Reshaping a nanobody against a RES domain-containing protein

The target is a RES domain-containing protein from Lactobacillaceae, possibly just one domain of it: MAKNQQMGTNTSLYKPNEVNEKYHDGEETLFYSSLTKKTAKGVIKKRYEHACLIDFSDSKKLSSAIKDELNSKIIVSYQALKPLQ

The starting binder is a nanobody: QVQLVESGGGLAQAGGSLRLSCAASGRTVRGMLIAWFRQPPGKEREFVAAGLWYDPSTYYADSVKGRFTISRDNAKNTVYLQMNSLKPEDTAVYYCAALGFPPGESSDDKDYWGQGTQVTVSS

This is the structural model for those sequences.
């Protein structure tokens, strides 16, 4: 109630652009982050204008320690993504 | 649970500078997207800037690019918005937001917003 009154809108960082329109929720992709220190595979869970939320719970490359620390989720810029090939 | 508190707003003259702070508490915001939005008088909230907590990558709305700089202090769990070359059209309530999941959190799709801080730029 009070939270909705304060926000007043269903605001999102997602604004379509040439870059983010190329990706879709549920899509597999490769990503890199300084937190993972490795390129790994993950699934796009949510797109923002300039970045997206990646779920990497199924990664075989990243350790269980990294998965526990980050809850298998990370936000990365689209420039840090690469095609699966 | 993440709580965000903005500060540093106030009155500035055109061409002046202000530095906004967004202090996060409750949990670390490492791994989240930290963003600044603003709501000008009588207008809808609009994107200003965003940065990844763990990475120097930053994103700016075209209207502020080159004038505003987002930065962070990990030890203080705080994000800053340095606003230079202020213009009257920068007048707005500025909000910070933390988007995505906090590390170690299994909750879905929660976004956290601060209460806002007023910035007024006179001509």
């Amino acid at each position: 109630m009070a939270k909705n009154q304060q926000m007043g809108t269903n605001t999102s960082l997602y604004k379509p652009n040439e870059v983010n329109e190329k990706y879709h929720d549920g899509e597999e992709t490769l990503f890199y982050s300084s937190l993972t220190k490795k390129t790994a595979k993950g699934v796009i869970k949510k797109r923002y204008e300039h970045a997206c939320l990646i779920d990497f719970s199924d990664s075989k490359k990243l350790s269980s320690a990294i998965k526990d620390e980050l809850n298998s989720k990370i936000i990365v810029s689209y420039q840090a993504l690469k095609p699966l090939q | 649970q993440v709580q965000l508190v903005e500060s540093g707003g106030g009155l500035a003259q055109a061409g002046g500078s202000l530095r906004l702070s967004c202090a996060a508490s409750g949990r670390t915001v490492r791994g989240m997207l930290i963003a600044w939005f603003r709501q000008p008088p009588g207008k809808e909230r609009e994107f200003v800037a965003a940065g990844l907590w763990y990475d120097p990558s930053t994103y700016y709305a075209d209207s502020v690019k080159g004038r505003f700089t987002i930065s962070r202090d990990n030890a203080k769990n705080t994000v800053y918005l340095q606003m230079n070359s202020l213009k009257p059209e920068d007048t707005a309530v500025y909000y910070c937001a933390a988007l995505g999941f906090p590390p170690g959190e299994s909750s879905d799709d929660k976004d956290y917003w601060g209460q806002g801080t007023q910035v007024t730029v006179s001509s």

The site on the target includes strand residues K46, A51, L53 and K73 to S77, a helical stretch from D68 to L70, and loop residues such as T11, L13, S34, L35, Y48 to H50, and N71. The nanobody meets it with its framework and three variable loops, CDR1 to CDR3. Numbering is sequential along each chain, without an antibody scheme, and every swap is in the binder.

All structures, and the effect of every change, are computed predictions rather than measurements. Each mutant is made from the running best, initially the starting design, and compared with it.

Problem: What happens with R30→K + Y59→N + S106→V, one swap in each loop?

Solution: The mutant scores about level with the start, which stays the running best. K30 forms a salt bridge with target E69, which arginine only grazed. N59 hydrogen bonds to target H50 and still rests against it, but gives up tyrosine's contact with target S77. V106 loses a faint touch on target N71, and binder Y54 leaves target I74. Gains and losses may cancel.

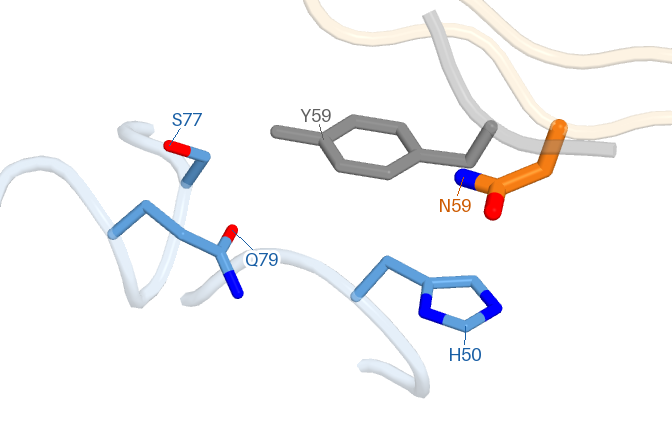
Y59→N near target H50, S77 and Q79, with the old side chain gray, the new one orange and target residues blue. Here and below, any dashes link polar atoms that lie close in one sampled model; a bond that most other predictions lack is treated as absent in the text.

Problem: How does A35→L + F101→R, in CDR1 and CDR3, fare?

Solution: It scores below the running best, and no reliable binding pose is predicted. F101 lay against target L53 and K73, so arginine would bring a positive charge beside a leucine and a lysine. Binder A35 just brushed target L13, and a larger residue might crowd that spot. Either swap could be responsible.

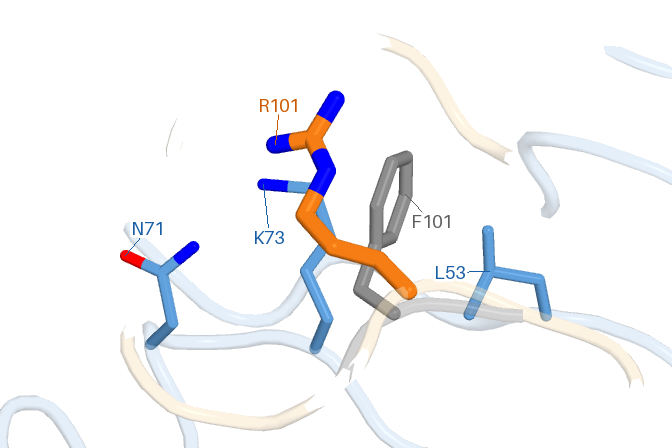
F101→R beside target L53, N71 and K73.

Problem: What comes of changing two CDR3 acids, E105→D + D109→L?

Solution: The pair scores much the same as the running best and is not kept. The hydrogen bond from the backbone of E105 to target N71 disappears. Position 109 trades a marginal contact with target K46 for nonpolar packing on target L53, with no net benefit.

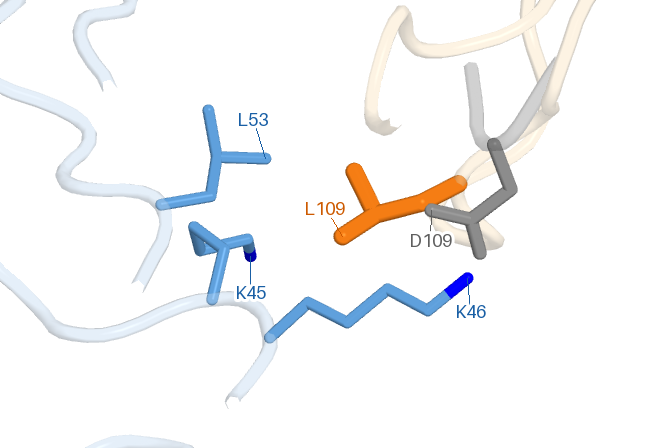
D109→L with target K45, K46 and L53.

Problem: Where does Y54→L + Y59→D + F101→L, replacing three aromatic residues in CDR2 and CDR3, land?

Solution: Below the running best, with no convincing pose. Y54 packed against target L35 and I74 and hydrogen bonded to the backbone of target I75, while its own backbone bonded to target S34. Leucine has neither its ring nor its hydroxyl. Y59 covered target H50 and S77, and F101 covered target L53 and K73. Lost aromatic surface is a plausible cause, though the three effects cannot be separated.

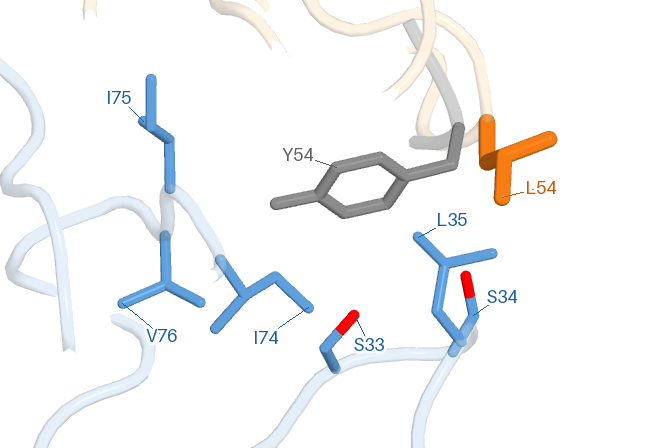
Y54→L laid onto the earlier pose, near target S34, L35, I74 and I75.

Problem: What about L52→H in CDR2 with two CDR3 swaps, together L52→H + P103→S + S106→I?

Solution: This mutant scores below the running best, and its placement is uncertain. L52 sat on target I75 and V76, a nonpolar patch that probably suits histidine less well. P103 and S106 only skimmed target E69 and N71, respectively, but removing a proline could also loosen CDR3.

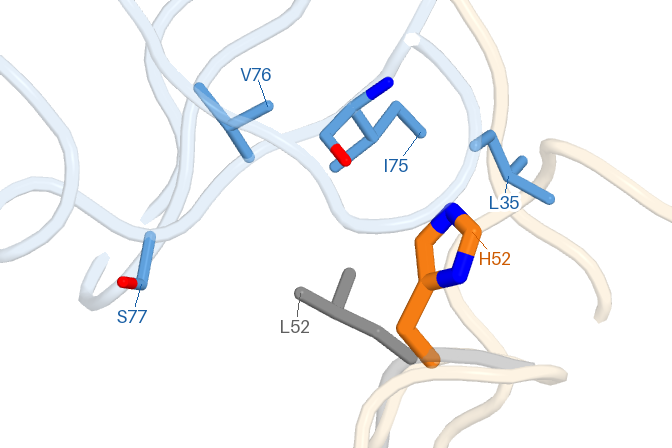
L52→H laid onto the earlier pose, near target L35, I75, V76 and S77.

Problem: How does Y54→R + S106→L compare?

Solution: It also scores below the running best and lacks a dependable pose. Arginine can donate hydrogen bonds, but it puts a flexible, charged chain where tyrosine's ring met target L35 and I74. Since S106 hardly reached the target, position 54 is the likelier cause, though it is not tested alone.

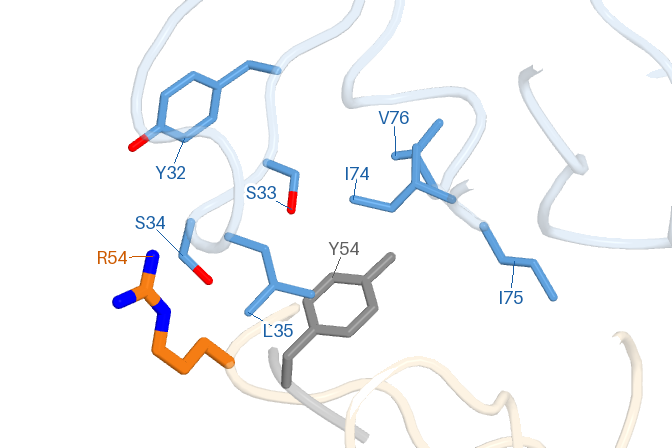
Y54→R laid onto the earlier pose, near target S34, L35, I74 and I75.

Problem: What does E105→D do by itself?

Solution: It scores on a par with the running best, which stays. The shorter acid makes no lasting contact, the backbone hydrogen bond to target N71 goes, and the binder shifts. That bond appears dispensable.

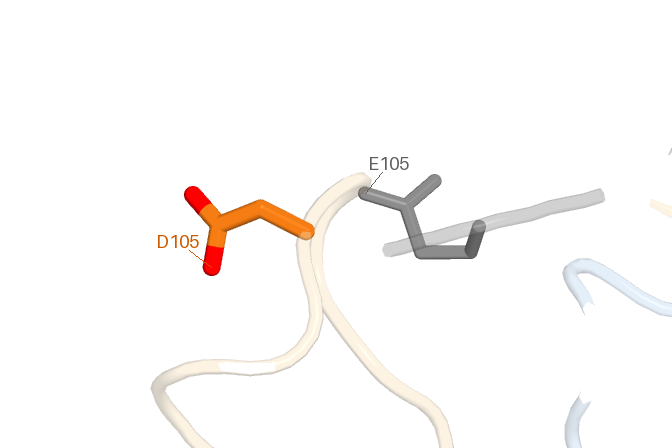
E105→D, with the old binder laid onto the new pose and no target residue close enough to draw.

Problem: What is the effect of Y59→W in CDR2?

Solution: The mutant scores above the start and becomes the running best. Tyrosine rested on target H50 and S77, whereas tryptophan keeps H50 and reaches target A51. This lone swap earns the credit, perhaps because its broader double ring covers the histidine and the small, nonpolar alanine together.

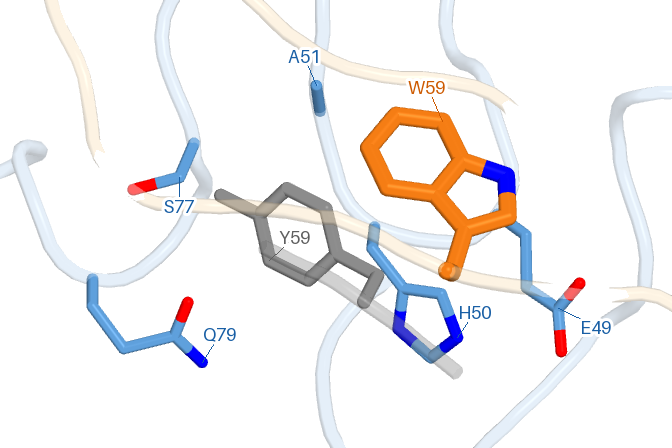
Y59→W near target E49, H50, A51 and S77.

Problem: What follows from I34→L + W59→Y, in CDR1 and CDR2?

Solution: The result scores far below the running best, without a trustworthy pose. Restoring tyrosine gives up tryptophan's reach to target A51, but the starting design held a pose with tyrosine. This mutant differs from the start only by I34→L, which implicates that swap too. I34 had no consistent target contact, so it may support the loop from within.

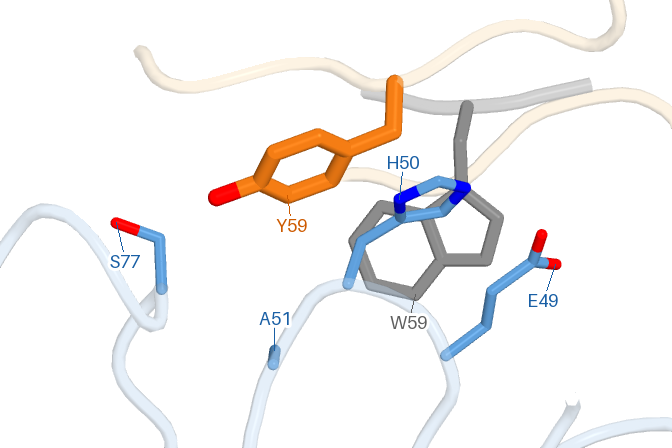
W59→Y near target E49, H50, A51 and S77.

Problem: And W59→N alone?

Solution: Asparagine scores below tryptophan and is dropped. It again packs against target H50 and hydrogen bonds to it, but does not reach target A51. The polar bond apparently cannot make up for the large ring.

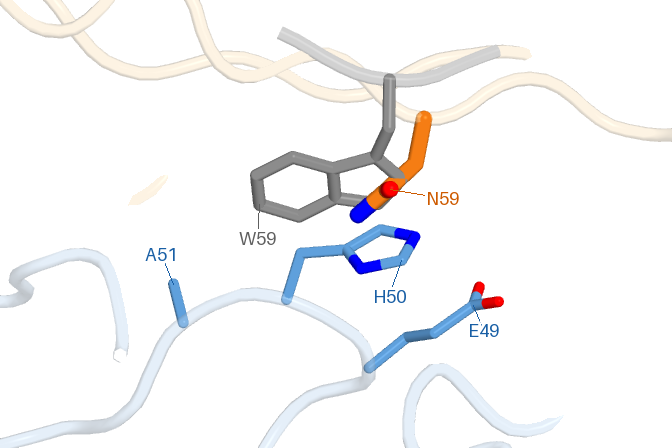
W59→N beside target E49, H50 and A51.

Problem: How does G31→F + M32→L + G100→F, in CDR1 and CDR3, turn out?

Solution: It scores about even with the running best and is not carried forward. Neither phenylalanine finds a stable contact, and the backbone hydrogen bond between G31 and target I75 is lost. As the pose moves, L32 settles on target I75 and binder F47 on target H50. Meanwhile binder R30 loses a salt bridge to target E69, L33 leaves target I75, and L99 leaves target L13. The contacts do not explain why so much change costs so little.

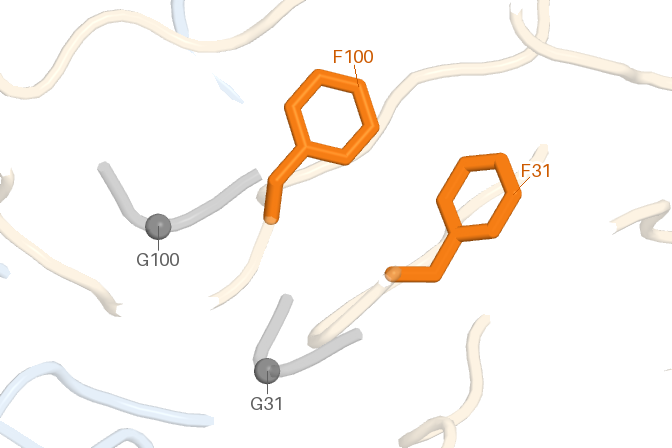
G31→F and G100→F, with the old binder laid onto the new pose and no target residue close enough to draw.

Problem: What happens with L52→K + W59→V + P102→V, in CDR2 and CDR3?

Solution: The mutant scores far below the running best, with no credible pose. Lysine brings charge to nonpolar target I75 and V76, valine offers much less surface for target H50 and A51, and the proline that lay against target K73 is gone. All three could contribute.

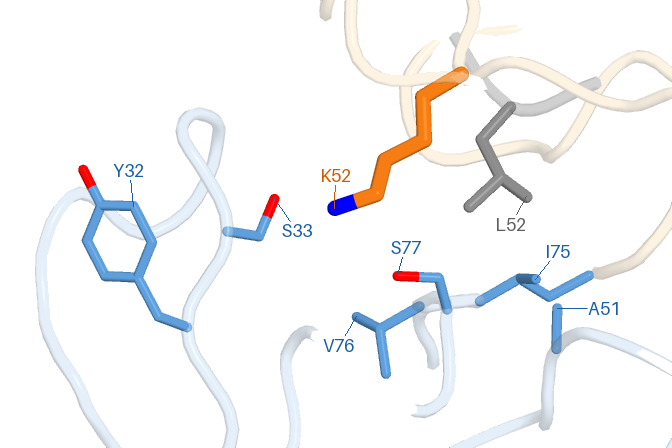
L52→K near target A51, I75, V76 and S77.

Problem: How about M32→F + W59→L, in CDR1 and CDR2?

Solution: This pair scores far below as well, and cannot be placed reliably. Leucine is nonpolar but lacks the flat face that tryptophan laid over target H50 and A51. M32 only grazed target I75, and a rigid ring there may add trouble of its own.

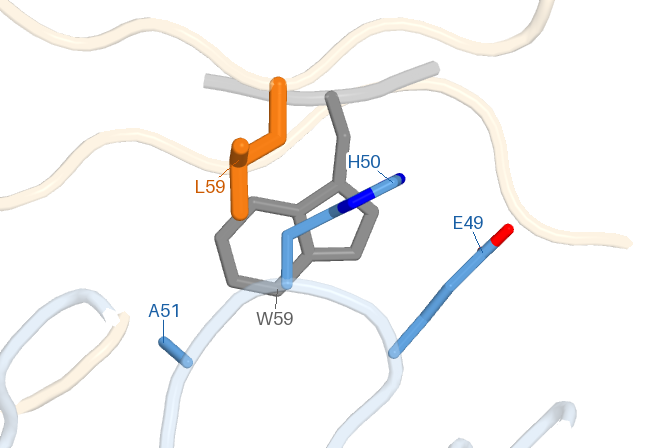
W59→L beside target E49, H50 and A51.

Problem: What does the single CDR2 swap L52→R do?

Solution: It scores far below the running best, and the pose becomes unreliable. Here position 52 is isolated. A long, charged residue probably fits poorly where leucine nestled against target I75 and V76, a reading consistent with the mutants containing lysine or histidine there.

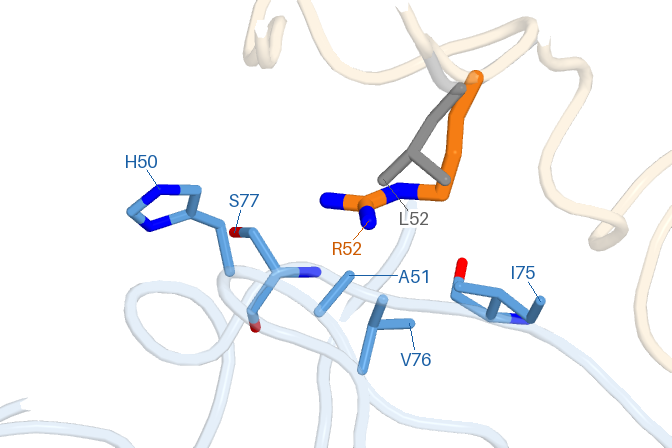
L52→R laid onto the earlier pose, near target A51, I75, V76 and S77.

Problem: What about S107→T in CDR3?

Solution: It scores neither clearly above nor below the running best, which stands. Neither serine nor threonine keeps in contact with the target. Nearby, binder D109 gains a salt bridge to target K46, to no evident advantage.

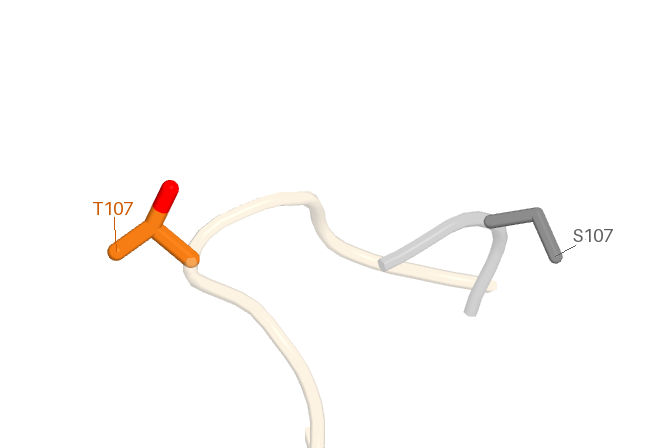
S107→T, with the old binder laid onto the new pose and no target residue close enough to draw.

Problem: Where does W59→T land?

Solution: It scores below the running best and yields no convincing pose. Threonine is presumably too small to span target H50 and A51. The contacts do not show why asparagine, also small, keeps a pose.

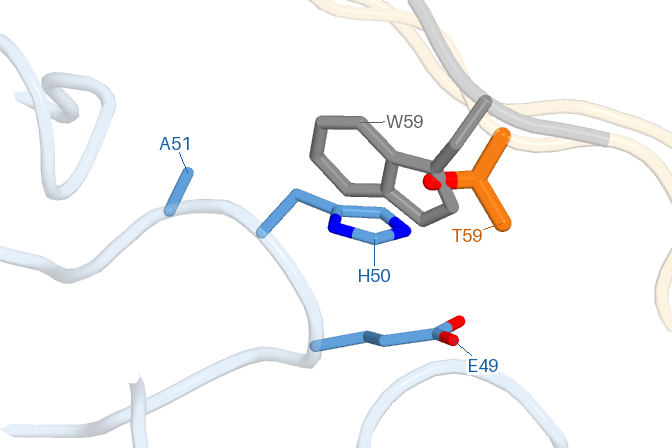
W59→T beside target E49, H50 and A51.

Problem: What comes of S57→I + L99→H + D109→Y, in CDR2 and CDR3?

Solution: The mutant scores above the running best and replaces it. Serine barely reached target S77, while I57 packs against both S77 and target H50. H99 keeps leucine's contact with target L13 and adds target Y48. Y109 rests on target K46, whose long carbon chain can suit a ring, where aspartate had no steady partner.

The pose shifts too. Binder L33 gains target L13, D55 hydrogen bonds to target S77, and W59 extends to target E49, while Y54 loses its backbone bond to target S34. Broader packing may explain the gain, but no single swap can claim it.

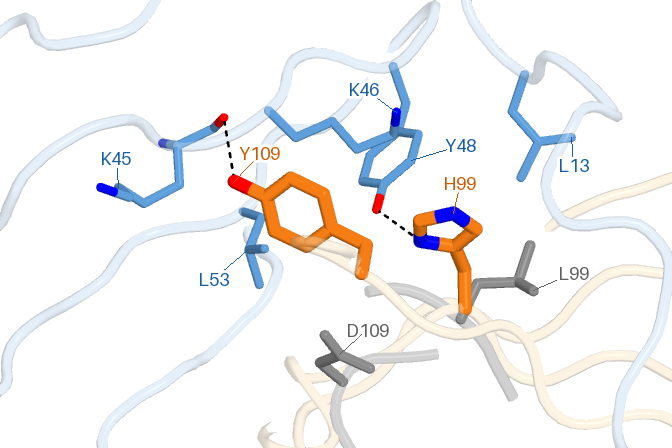
L99→H and D109→Y with target L13, K46, Y48 and L53.

Problem: How does I57→L + D111→E, in CDR2 and CDR3, compare?

Solution: It scores above the running best, and both swaps are kept. L57 covers the same target H50 and S77 as isoleucine, and neither acid at 111 holds a target contact. Binder R30 now packs on target L35 and Y109 hydrogen bonds to target Y48, while D55 loses its bond to target S77. A subtle reseating may help, but the contacts do not reveal which swap matters.

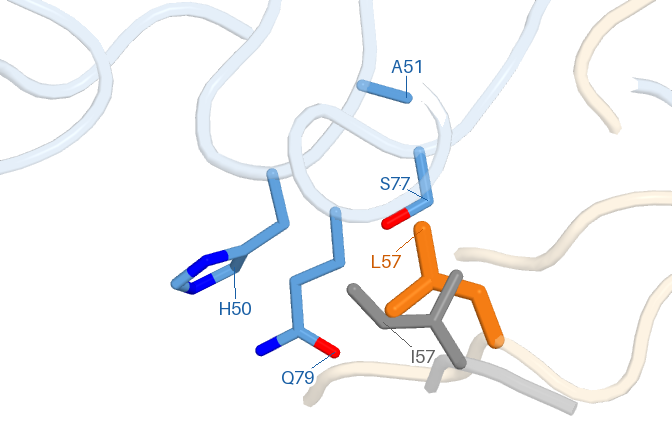
I57→L near target H50, A51, S77 and Q79.

That mutant is the overall best, carrying S57→L + Y59→W + L99→H + D109→Y + D111→E. It scores far above the start, and its predicted interface is moderately confident.

Its sequence is: QVQLVESGGGLAQAGGSLRLSCAASGRTVRGMLIAWFRQPPGKEREFVAAGLWYDPLTWYADSVKGRFTISRDNAKNTVYLQMNSLKPEDTAVYYCAAHGFPPGESSDYKEYWGQGTQVTVSS

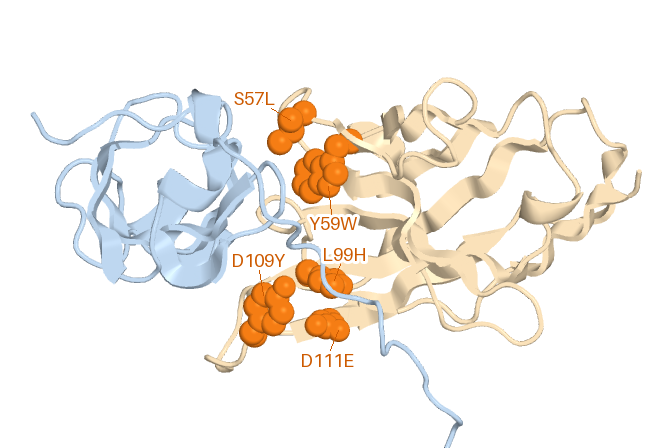
The final complex, with the target pale blue, the binder pale orange and side chains that differ from the start as orange spheres.

For this target, the predictions favor broad nonpolar and aromatic coverage. The clearest preferences are in CDR2: leucine at 52 against target I75 and V76, and tryptophan at 59 across target E49, H50 and A51. With evidence only from combined swaps, they also favor Y54 by target L35, L57 on target H50 and S77, H99 on target L13, F101 on target L53 and K73, and Y109 among target K46, Y48 and L53.

Binder L33, F37 and F47 surround target L13 in the model, though they are never varied. Polar contacts complete the interface, including the salt bridge from R30 to target E69 and the backbone bond from G31 to target I75, but a new salt bridge or hydrogen bond does not by itself promise tighter predicted binding.

The predictions argue against positive charge at 52, smaller side chains at 59 and leucine at 34. More tentatively, they discourage replacing the rings at 54 and 101. Conservative swaps at 105 and 107 make little difference.